User: The target is a bacterial bifunctional 4-hydroxy-2-oxoglutarate aldolase/2-dehydro-3-deoxy-phosphogluconate aldolase: MMQENVSSVLMGKILSSSPFLASVTLKTADAWQEVGEFAMRAGLSSIEVLLRTSHAERGVYQLKEHYPSLTIGLGTVLTLDGFQKALDCGADFAVSPGSLPSLLEIAASSSIAYIPGVMTPSEIMQAYALGFKNAKLFPAGYLGISFIKSLEGPYPDMKYCASGSVGEENWSEFAQCKSVTCISGTWIIPSETLDDLSAKLYIERLEQKHFQFAKYKIFI

The starting design is an 89-residue minibinder: GFEEIMEEFDELEEMAEEIKKLMRSSSPEARKEAKRLMLELVRKFVEVFREIQKYHDEFSEDEKERLKDRIMELFDDYDEFTRKNRRRR

Predicted complex (target, then binder):
């Protein structure tokens, strides 16, 4: 067994309390406010802010400043520059949608939590060799349940955050895989402002999903 | 700690017993209250389960087994509530 690196250990702690990891795009300078309020109201533990707009880095800073109980990450980290942005804005963790060898090496020696994206056994093997025991399986919905189960033999101690085409209609299938410890998606926090009744109902459905997730994992 | 979590389960089990009592009634008011308590039970359990996951490695094997037993009992109760509520529609 490969020794788990510090970044992966930190990431595992974050993921263990985040069965649903919300990914958000901050479309305006103030969008972080509504996102943070929703997360607190819904009882979410973690948010991944995507590097998709110029508001992402400041959004991470503002979310951490105003909602200190939340764990805030920077996602869509494609380059070493993006990784540096995660460090500079004070992100608790960084997320890549794929595996760049130079990012894996920098993150493995870093004190910031990191989760690489993987799609193939070779990408998993590469991350595993550097001590990463958590990976974002992307796009999990397209790869399917049979693919995930086939990975459990050669990589029995790997854990996956299932992301990409994993939503309302199929999340529970992925949650039932023993190696899937987290579901990630842009649907977890609604992308549009909801009125109070709609937000209440959305949160109730999220709470039901968390309850069901716990049921699937109680015997691990 | 462990004892605080066990106290939270005492509260969850009290809520489950009240839900059982309300579900024996045919009144619309009892049905509405039972649904409200079921939602509250879900919310509280999710909070408690996060605490369990956060500190799980610090618990003894005996403590883990006691937690498992209480969690299973609560899920059995909840499954019964959702089955009965669906049939009374």
């Amino acid at each position: 067994m490969m020794q788990e690196n510090v970044s992966s250990v930190l990431m595992g702690k974050i993921l263990s309390s985040s069965p649903f990891l919300a990914s958000v795009t901050l479309k305006t300078a103030d969008a972080w406010q509504e996102v943070g309020e929703f997360a607190m109201r819904a009882g979410l533990s973690s948010i991944e802010v995507l590097l998709r707009t110029s508001h992402a880095e400041r959004g991470v800073y503002q979310l951490k400043e105003h909602y200190p109980s939340l764990t805030i990450g920077l996602g869509t980290v494609l380059t070493l520059d993006g990784f540096q942005k995660a460090l500079d804005c004070g992100a608790d963790f960084a997320v890549s949608p794929g595996s760049l060898p130079s990012l894996l090496e920098i993150a493995a020696s870093s004190s910031i939590a990191y989760i690489p994206g993987v799609m193939t056994p070779s990408e998993i093997m590469q991350a595993y060799a550097l001590g990463f025991k958590n990976a974002k399986l992307f796009p999990a919905g397209y790869l399917g349940i049979s693919f995930i189960k086939s990975l459990e033999g050669p990589y029995p101690d790997m854990k996956y955050c299932a992301s990409g085409s994993v939503g309302e209609e199929n999340w529970s299938e992925f949650a039932q895989c023993k190696s899937v410890t987290c579901i990630s998606g842009t649907w977890i926090i609604p992308s549009e402002t909801l009125d109070d009744l709609s937000a209440k109902l959305y949160i109730e459905r999220l709470e039901q999903k968390h309850f069901q997730f716990a049921k699937y994992k109680i015997f691990i | 700690g462990f004892e605080e979590i066990m106290e939270e389960f005492d509260e969850l089990e009290e809520m489950a017993e009240e839900i059982k009592k309300l579900m024996r009634s045919s009144s619309p008011e009892a049905r509405k209250e039972a649904k409200r308590l079921m939602l509250e039970l879900v919310r509280k359990f999710v909070e408690v389960f996060r605490e369990i996951q956060k500190y799980h490695d610090e618990f003894s094997e005996d403590e883990k087994e006691r937690l498992k037993d209480r969690i299973m009992e609560l899920f059995d109760d909840y499954d019964e509530f959702t089955r009965k509520n669906r049939r009374r529609r």

Where do they meet?

Expert: The binder's second and third helices lie against the target's C-terminal helix. Binder Val42, Phe45, Val46, Phe75 and Tyr78 surround target Phe211. Salt bridges link binder Arg43 to target Glu207 and binder Asp79 to target Lys215. All structures and outcomes here are computed, not measured.

User: What does editing binder valine 42 to alanine do?

Expert: Predicted affinity is lower. From the second helix, Val42 rests against target Glu207, Gln208 and Phe211, while the alanine candidate has no reliable placement. Losing the branched side chain probably leaves a gap in that packing.

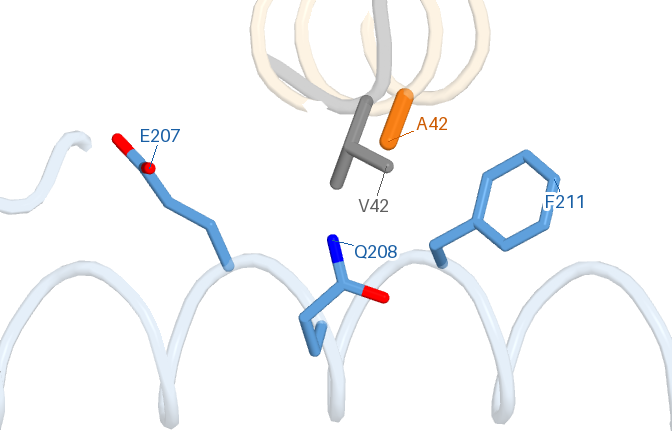
Valine 42 to alanine, with the old side chain gray, the new one orange, and target Glu207, Gln208 and Phe211 blue. Throughout, dashed lines are the polar contacts of just the one model drawn; the description keeps to bonds found in a majority of the models.

User: And glutamate 47 to arginine with phenylalanine 49 to tryptophan?

Expert: This candidate ranks better and becomes the baseline, the design that further edits build on. Phe49 meets only target Ala214, whereas tryptophan's broader ring also covers Pro19 and Phe213. Binder Arg43 gains a salt bridge to target Glu204. Position 47 has no consistent contact either way, so the added packing is a plausible explanation, though neither edit is tested alone.

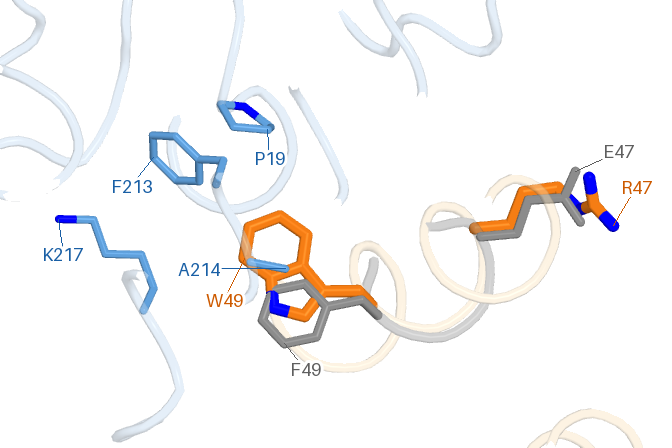
Phenylalanine 49 to tryptophan and glutamate 47 to arginine, with target Pro19, Phe213, Ala214 and Lys217.

User: What about valine 46 to phenylalanine?

Expert: It is predicted to bind far worse. Val46 sits against target His210 and Phe211, and with phenylalanine no convincing complex emerges. The space seems too tight for an aromatic ring.

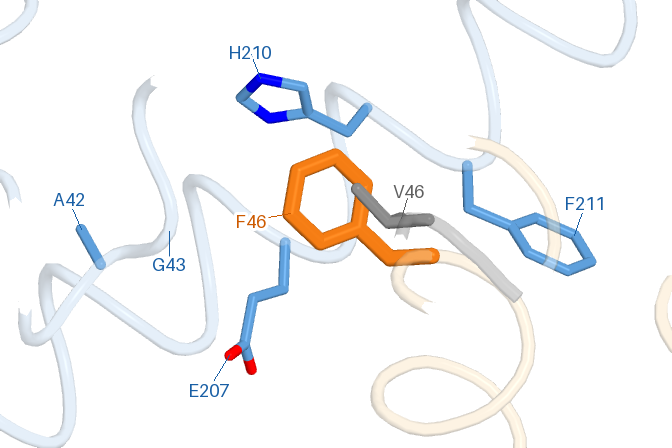
Valine 46 to phenylalanine, near target Gly43, Glu207, His210 and Phe211.

User: How do leucine 41 to arginine and lysine 54 to leucine fare?

Expert: The pair ranks worse. In the baseline, Leu41 only grazes target Phe211, and binder Lys54 has no regular partner. The candidate's placement is uncertain, and such sparse contacts do not explain the loss.

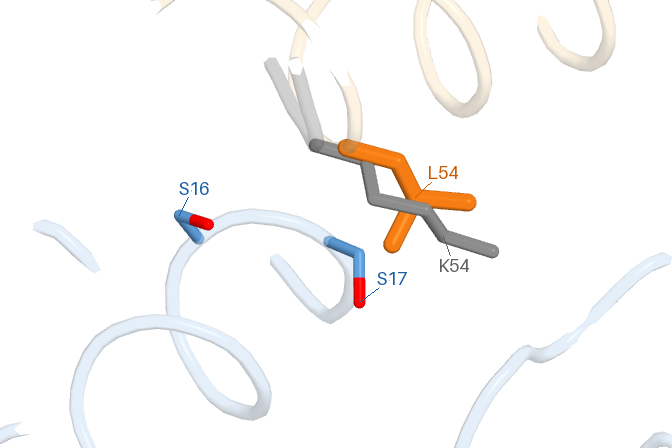
Lysine 54 to leucine, beside target Ser16 and Ser17.

User: Suppose we combine valine 42 to isoleucine, phenylalanine 45 to serine and glutamine 53 to methionine?

Expert: That is expected to be a much weaker binder. In the baseline, Val42 contacts target Glu207 and Phe211, Phe45 covers target Phe211 and Ala214, and Gln53 brushes target Ser16. The new contacts cannot be assigned reliably. Replacing a large hydrophobic ring with small, polar serine is a likely cost, but the other edits may contribute.

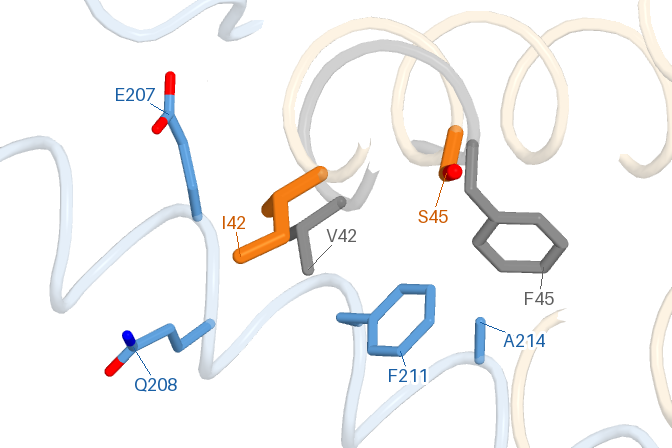
Valine 42 to isoleucine and phenylalanine 45 to serine, with target Glu207, Gln208, Phe211 and Ala214.

User: What about valine 46 to glutamine, isoleucine 71 to methionine and aspartate 79 to lysine?

Expert: Together they are predicted to be harmful. Gln46 keeps target His210 but loses Phe211, while Met71 meets target Ile218 as isoleucine does. Lys79 gives up the salt bridge to target Lys215, putting like charges near each other, and binder Arg50 loses its hydrogen bond to target His210. Any of these losses could matter.

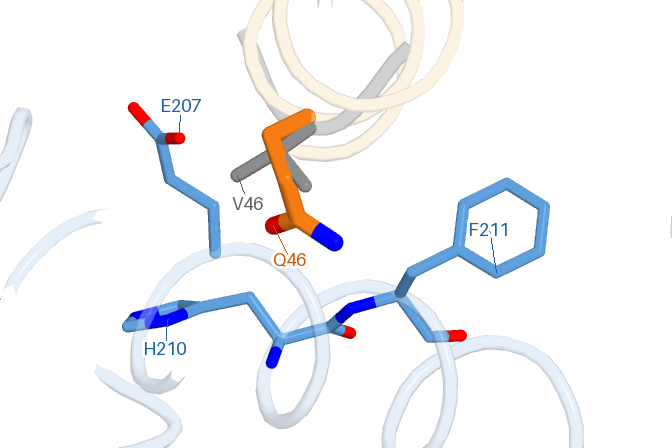
Valine 46 to glutamine, beside target Glu207, His210 and Phe211.

User: And glutamine 53 to glutamate alone?

Expert: It ranks worse. Gln53 makes only glancing contact with target Ser16, and the glutamate candidate has no dependable pose. Glutamate adds a negative charge and cannot donate a hydrogen bond as the amide can, which may suit this spot poorly.

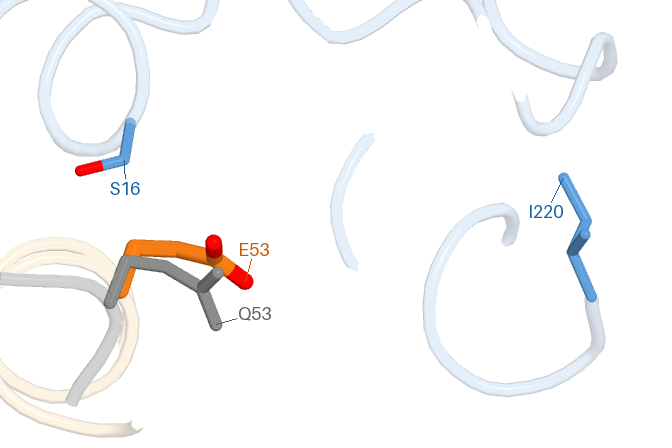
Glutamine 53 to glutamate, with target Ser16 and Ile220.

User: On the third helix, what do phenylalanine 75 to tryptophan and aspartate 79 to tyrosine do?

Expert: Predicted affinity is far lower. Phe75 nestles among target Phe211, Ala214, Lys215 and Ile218, and binder Asp79 pairs with that same lysine. The edited binder cannot be placed with confidence. Tryptophan may overfill the space, while tyrosine removes a complementary charge; their effects are not separated.

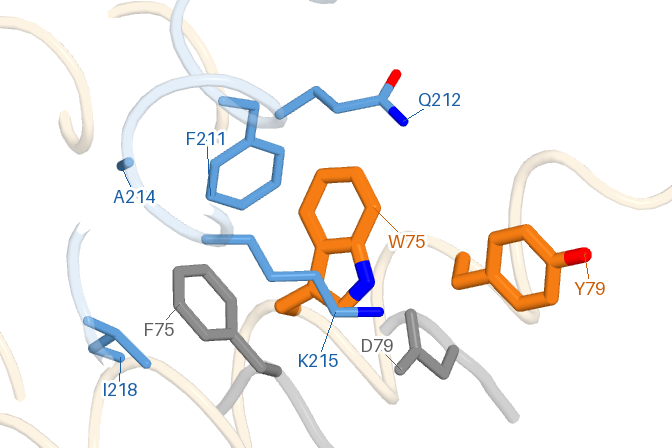
Phenylalanine 75 to tryptophan and aspartate 79 to tyrosine, with target Phe211, Ala214, Lys215 and Ile218.

User: How about valine 46 to glutamine with aspartate 79 to glutamate?

Expert: This candidate ranks far worse. No trustworthy pose shows what replaces valine's packing against target His210 and Phe211, or aspartate's bridge to Lys215. Glutamate preserves the charge, but both edits lengthen a side chain, so poor fit at either position is possible.

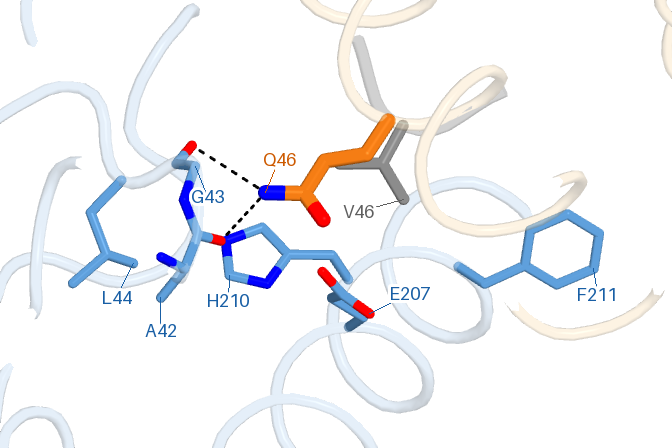
Valine 46 to glutamine, among target Gly43, Leu44, Glu207, His210 and Phe211.

User: What happens with methionine 72 to phenylalanine?

Expert: The design is predicted to bind worse. In the baseline, Met72 leans on target Ile218, whereas phenylalanine meets Phe219 instead. The rigid ring appears to trade a useful aliphatic contact for a less useful one near the target's tail.

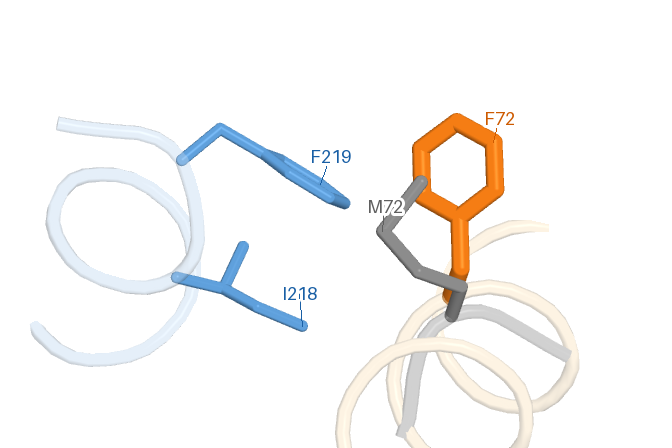
Methionine 72 to phenylalanine, beside target Ile218 and Phe219.

User: And phenylalanine 75 to leucine?

Expert: This edit is predicted to be very harmful. The ring's snug seat among target Phe211, Ala214, Lys215 and Ile218 gives way to an uncertain binding arrangement. Leucine is also hydrophobic, which suggests that phenylalanine's size and flat shape matter here.

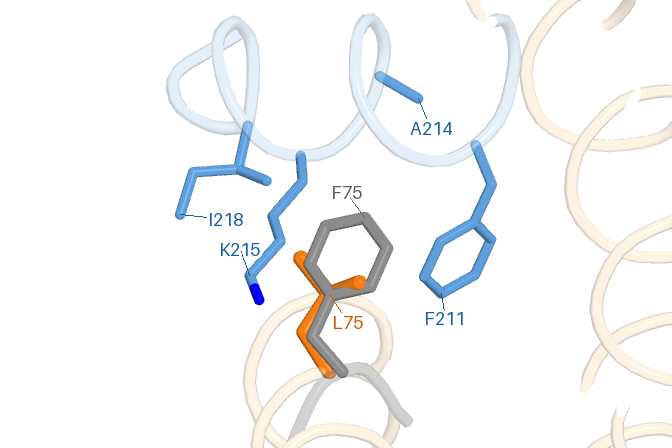
Phenylalanine 75 to leucine, among target Phe211, Ala214, Lys215 and Ile218.

User: What about arginine 50 to tyrosine with tyrosine 78 to tryptophan?

Expert: A much weaker binder is expected. Arg50 hydrogen-bonds to the target's Gly43 backbone and His210, while binder Tyr78 hydrogen-bonds to target Gln208 and lies against Phe211. The candidate finds no well-defined position. The replacements probably cannot reproduce those polar contacts, though either could account for the drop.

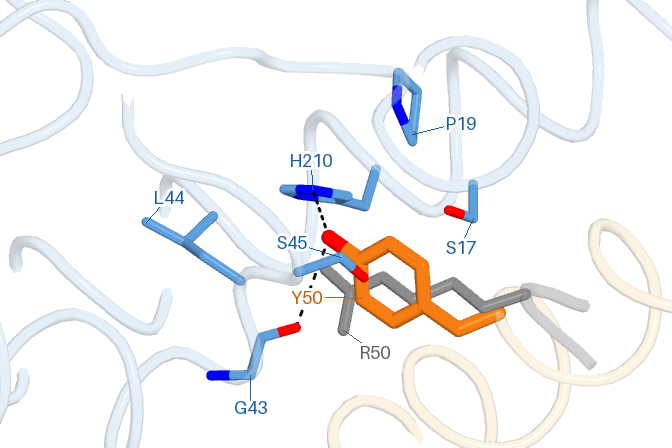
Arginine 50 to tyrosine, near target Ser17, Pro19, Gly43, Ser45 and His210.

User: How does valine 46 to asparagine fare?

Expert: Predicted affinity is far higher, and this becomes the baseline. Valine offers only packing against target His210 and Phe211. Asparagine stays against His210 and hydrogen-bonds to the backbone of Glu207 and Phe211. Its compact amide seems to reach polar partners without the crowding inferred for phenylalanine; glutamine, tried only alongside other edits, may be too long.

Nearby contacts shift too. Binder Leu41 settles against target Phe211, Trp49 exchanges target Pro19 and Phe213 for Lys217, and binder Arg50 loses its bond to target His210.

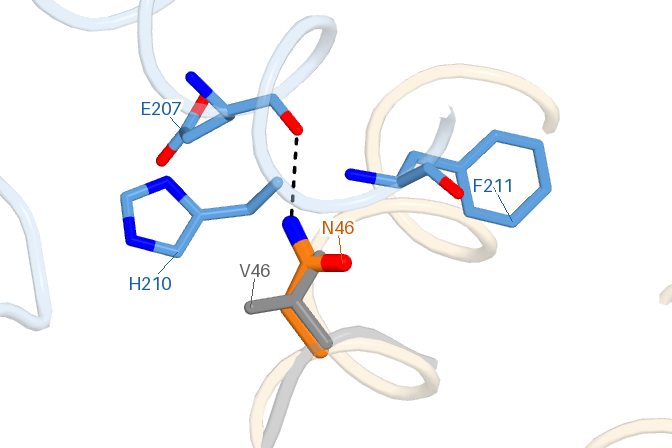
Valine 46 to asparagine, beside target Glu207, His210 and Phe211.

User: What do lysine 54 to tryptophan, methionine 72 to isoleucine and leucine 74 to isoleucine do?

Expert: The candidate is predicted to bind better, so all three enter the baseline. Where lysine has no lasting contact, Trp54 lies across target Lys13, Ile14 and Ser17. Ile72 retains the contact with target Ile218, and position 74 has no steady partner before or after. Covering more of the target's N-terminal helix may explain the gain, but no edit is isolated.

Meanwhile, binder Asn46 swaps its bond to the target's Phe211 backbone for one to His210, Trp49 picks up target Pro19 and His210, and binder Leu41 loses its packing with target Phe211.

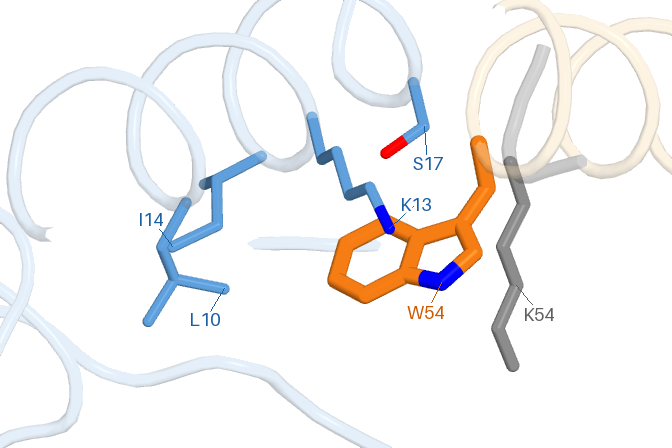
Lysine 54 to tryptophan, with target Leu10, Lys13, Ile14 and Ser17.

User: And phenylalanine 45 to glutamine with lysine 68 to alanine?

Expert: That ranks far worse. Phe45 covers target Phe211 and Ala214, whereas binder Lys68 only skims target Ile218 and Phe219. The new complex is too uncertain to read. Both candidates that make position 45 polar fare badly, suggesting a need for hydrophobic bulk, although each carries other edits.

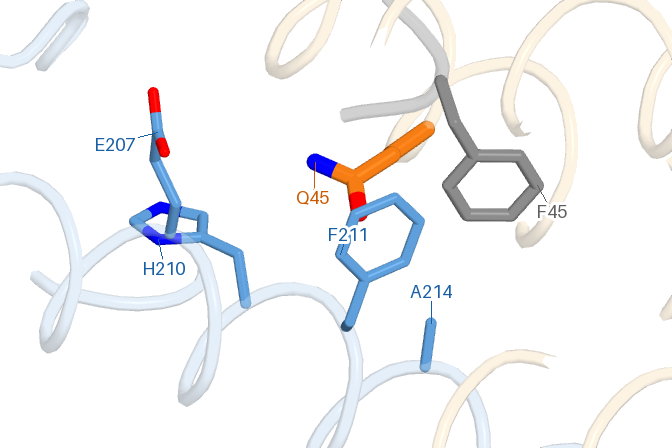
Phenylalanine 45 to glutamine, near target Glu207, His210, Phe211 and Ala214.

User: What about leucine 39 to valine with arginine 43 to lysine?

Expert: The pair is predicted to be harmless, ranking about the same, and the baseline stays. Leucine rests on target Glu204, while the shorter valine hardly reaches Glu204 or Glu207. Lys43 still touches target Glu207 but lacks arginine's salt bridge.

Binder Asn46 and Arg50 lose hydrogen bonds to target His210, and Trp49 loses its packing there. In possible compensation, Asn46 regains the target's Phe211 backbone and binder Phe75 reaches target Phe219.

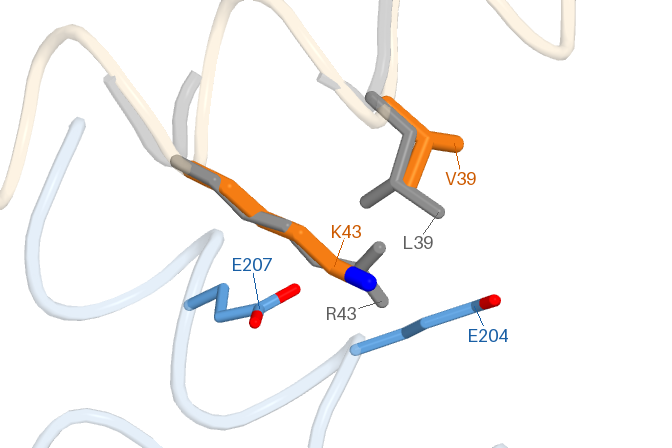
Arginine 43 to lysine and leucine 39 to valine, beside target Glu204 and Glu207.

User: And leucine 39 to lysine?

Expert: Predicted affinity is essentially unchanged, so the edit is not kept. Lysine preserves the packing against target Glu204 and adds a salt bridge to it, but the bridge between binder Glu58 and target Lys13 disappears. These may cancel, or a charge pair at the interface's edge may be worth little.

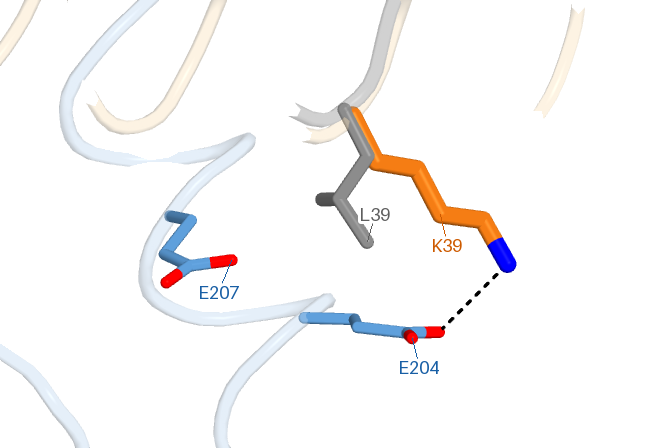
Leucine 39 to lysine, beside target Glu204 and Glu207.

User: How about arginine 50 to phenylalanine with phenylalanine 75 to histidine?

Expert: It is predicted to bind far worse, and in a different pose. Arg50 lies against target Ser17 and His210 and hydrogen-bonds to Ser45, His210 and the Gly43 backbone. Phenylalanine cannot form those bonds and instead meets target Ser16, Lys159, Thr181 and Lys217. Binder His75 keeps target Lys215 and bonds to the Lys217 backbone, but loses Phe211, Ala214 and Ile218. Removing a polar anchor and a hydrophobic one together probably undoes the original arrangement.

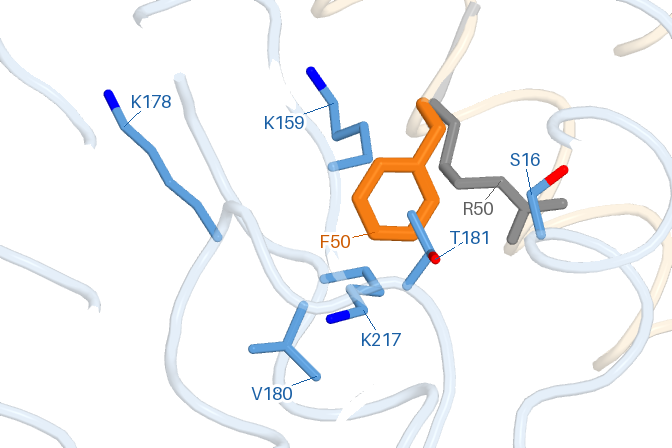
Arginine 50 to phenylalanine, with the old binder overlaid on the new pose near target Ser16, Lys159, Thr181 and Lys217.

User: Which design ranks best overall?

Expert: The current baseline, which ranks far better than the start: GFEEIMEEFDELEEMAEEIKKLMRSSSPEARKEAKRLMLELVRKFNRVWREIQWYHDEFSEDEKERLKDRIIEIFDDYDEFTRKNRRRR

It carries valine 46 to asparagine, glutamate 47 to arginine, phenylalanine 49 to tryptophan, lysine 54 to tryptophan, methionine 72 to isoleucine and leucine 74 to isoleucine. Its interface is predicted with confidence.

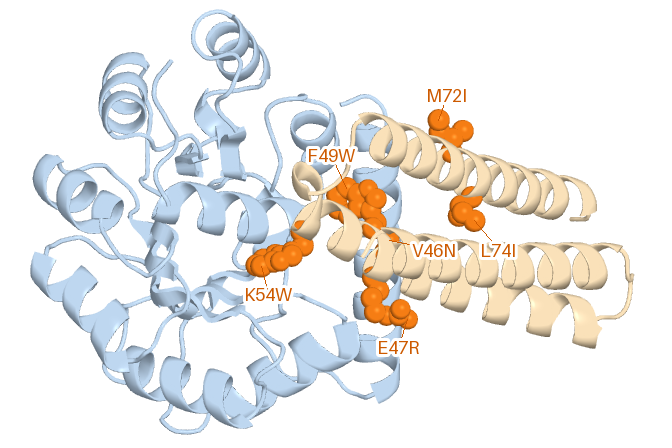
The whole final complex, with the target pale blue, the binder pale orange and side chains that differ from the start as orange spheres.

User: So what does this target want from a binder?

Expert: The predictions favor close hydrophobic packing around target Phe211, Ala214 and Ile218. On the binder, that means phenylalanine at 75, valine rather than alanine at 42, an aliphatic side chain at 72 and probably phenylalanine at 45. Beside this core, position 46 favors asparagine, a compact hydrogen-bonding residue that gives the clearest single-edit gain.

Combined edits suggest broad tryptophan rings at binder positions 49 and 54, and keeping the polar contacts of Arg50, Tyr78 and Asp79. Positions 39 and 43 tolerate the replacements tried.

The predictions argue against a bulky ring at 46 or 72, a negative charge at 53, swapping Phe75 even for hydrophobic leucine and, less certainly, a polar side chain at 45.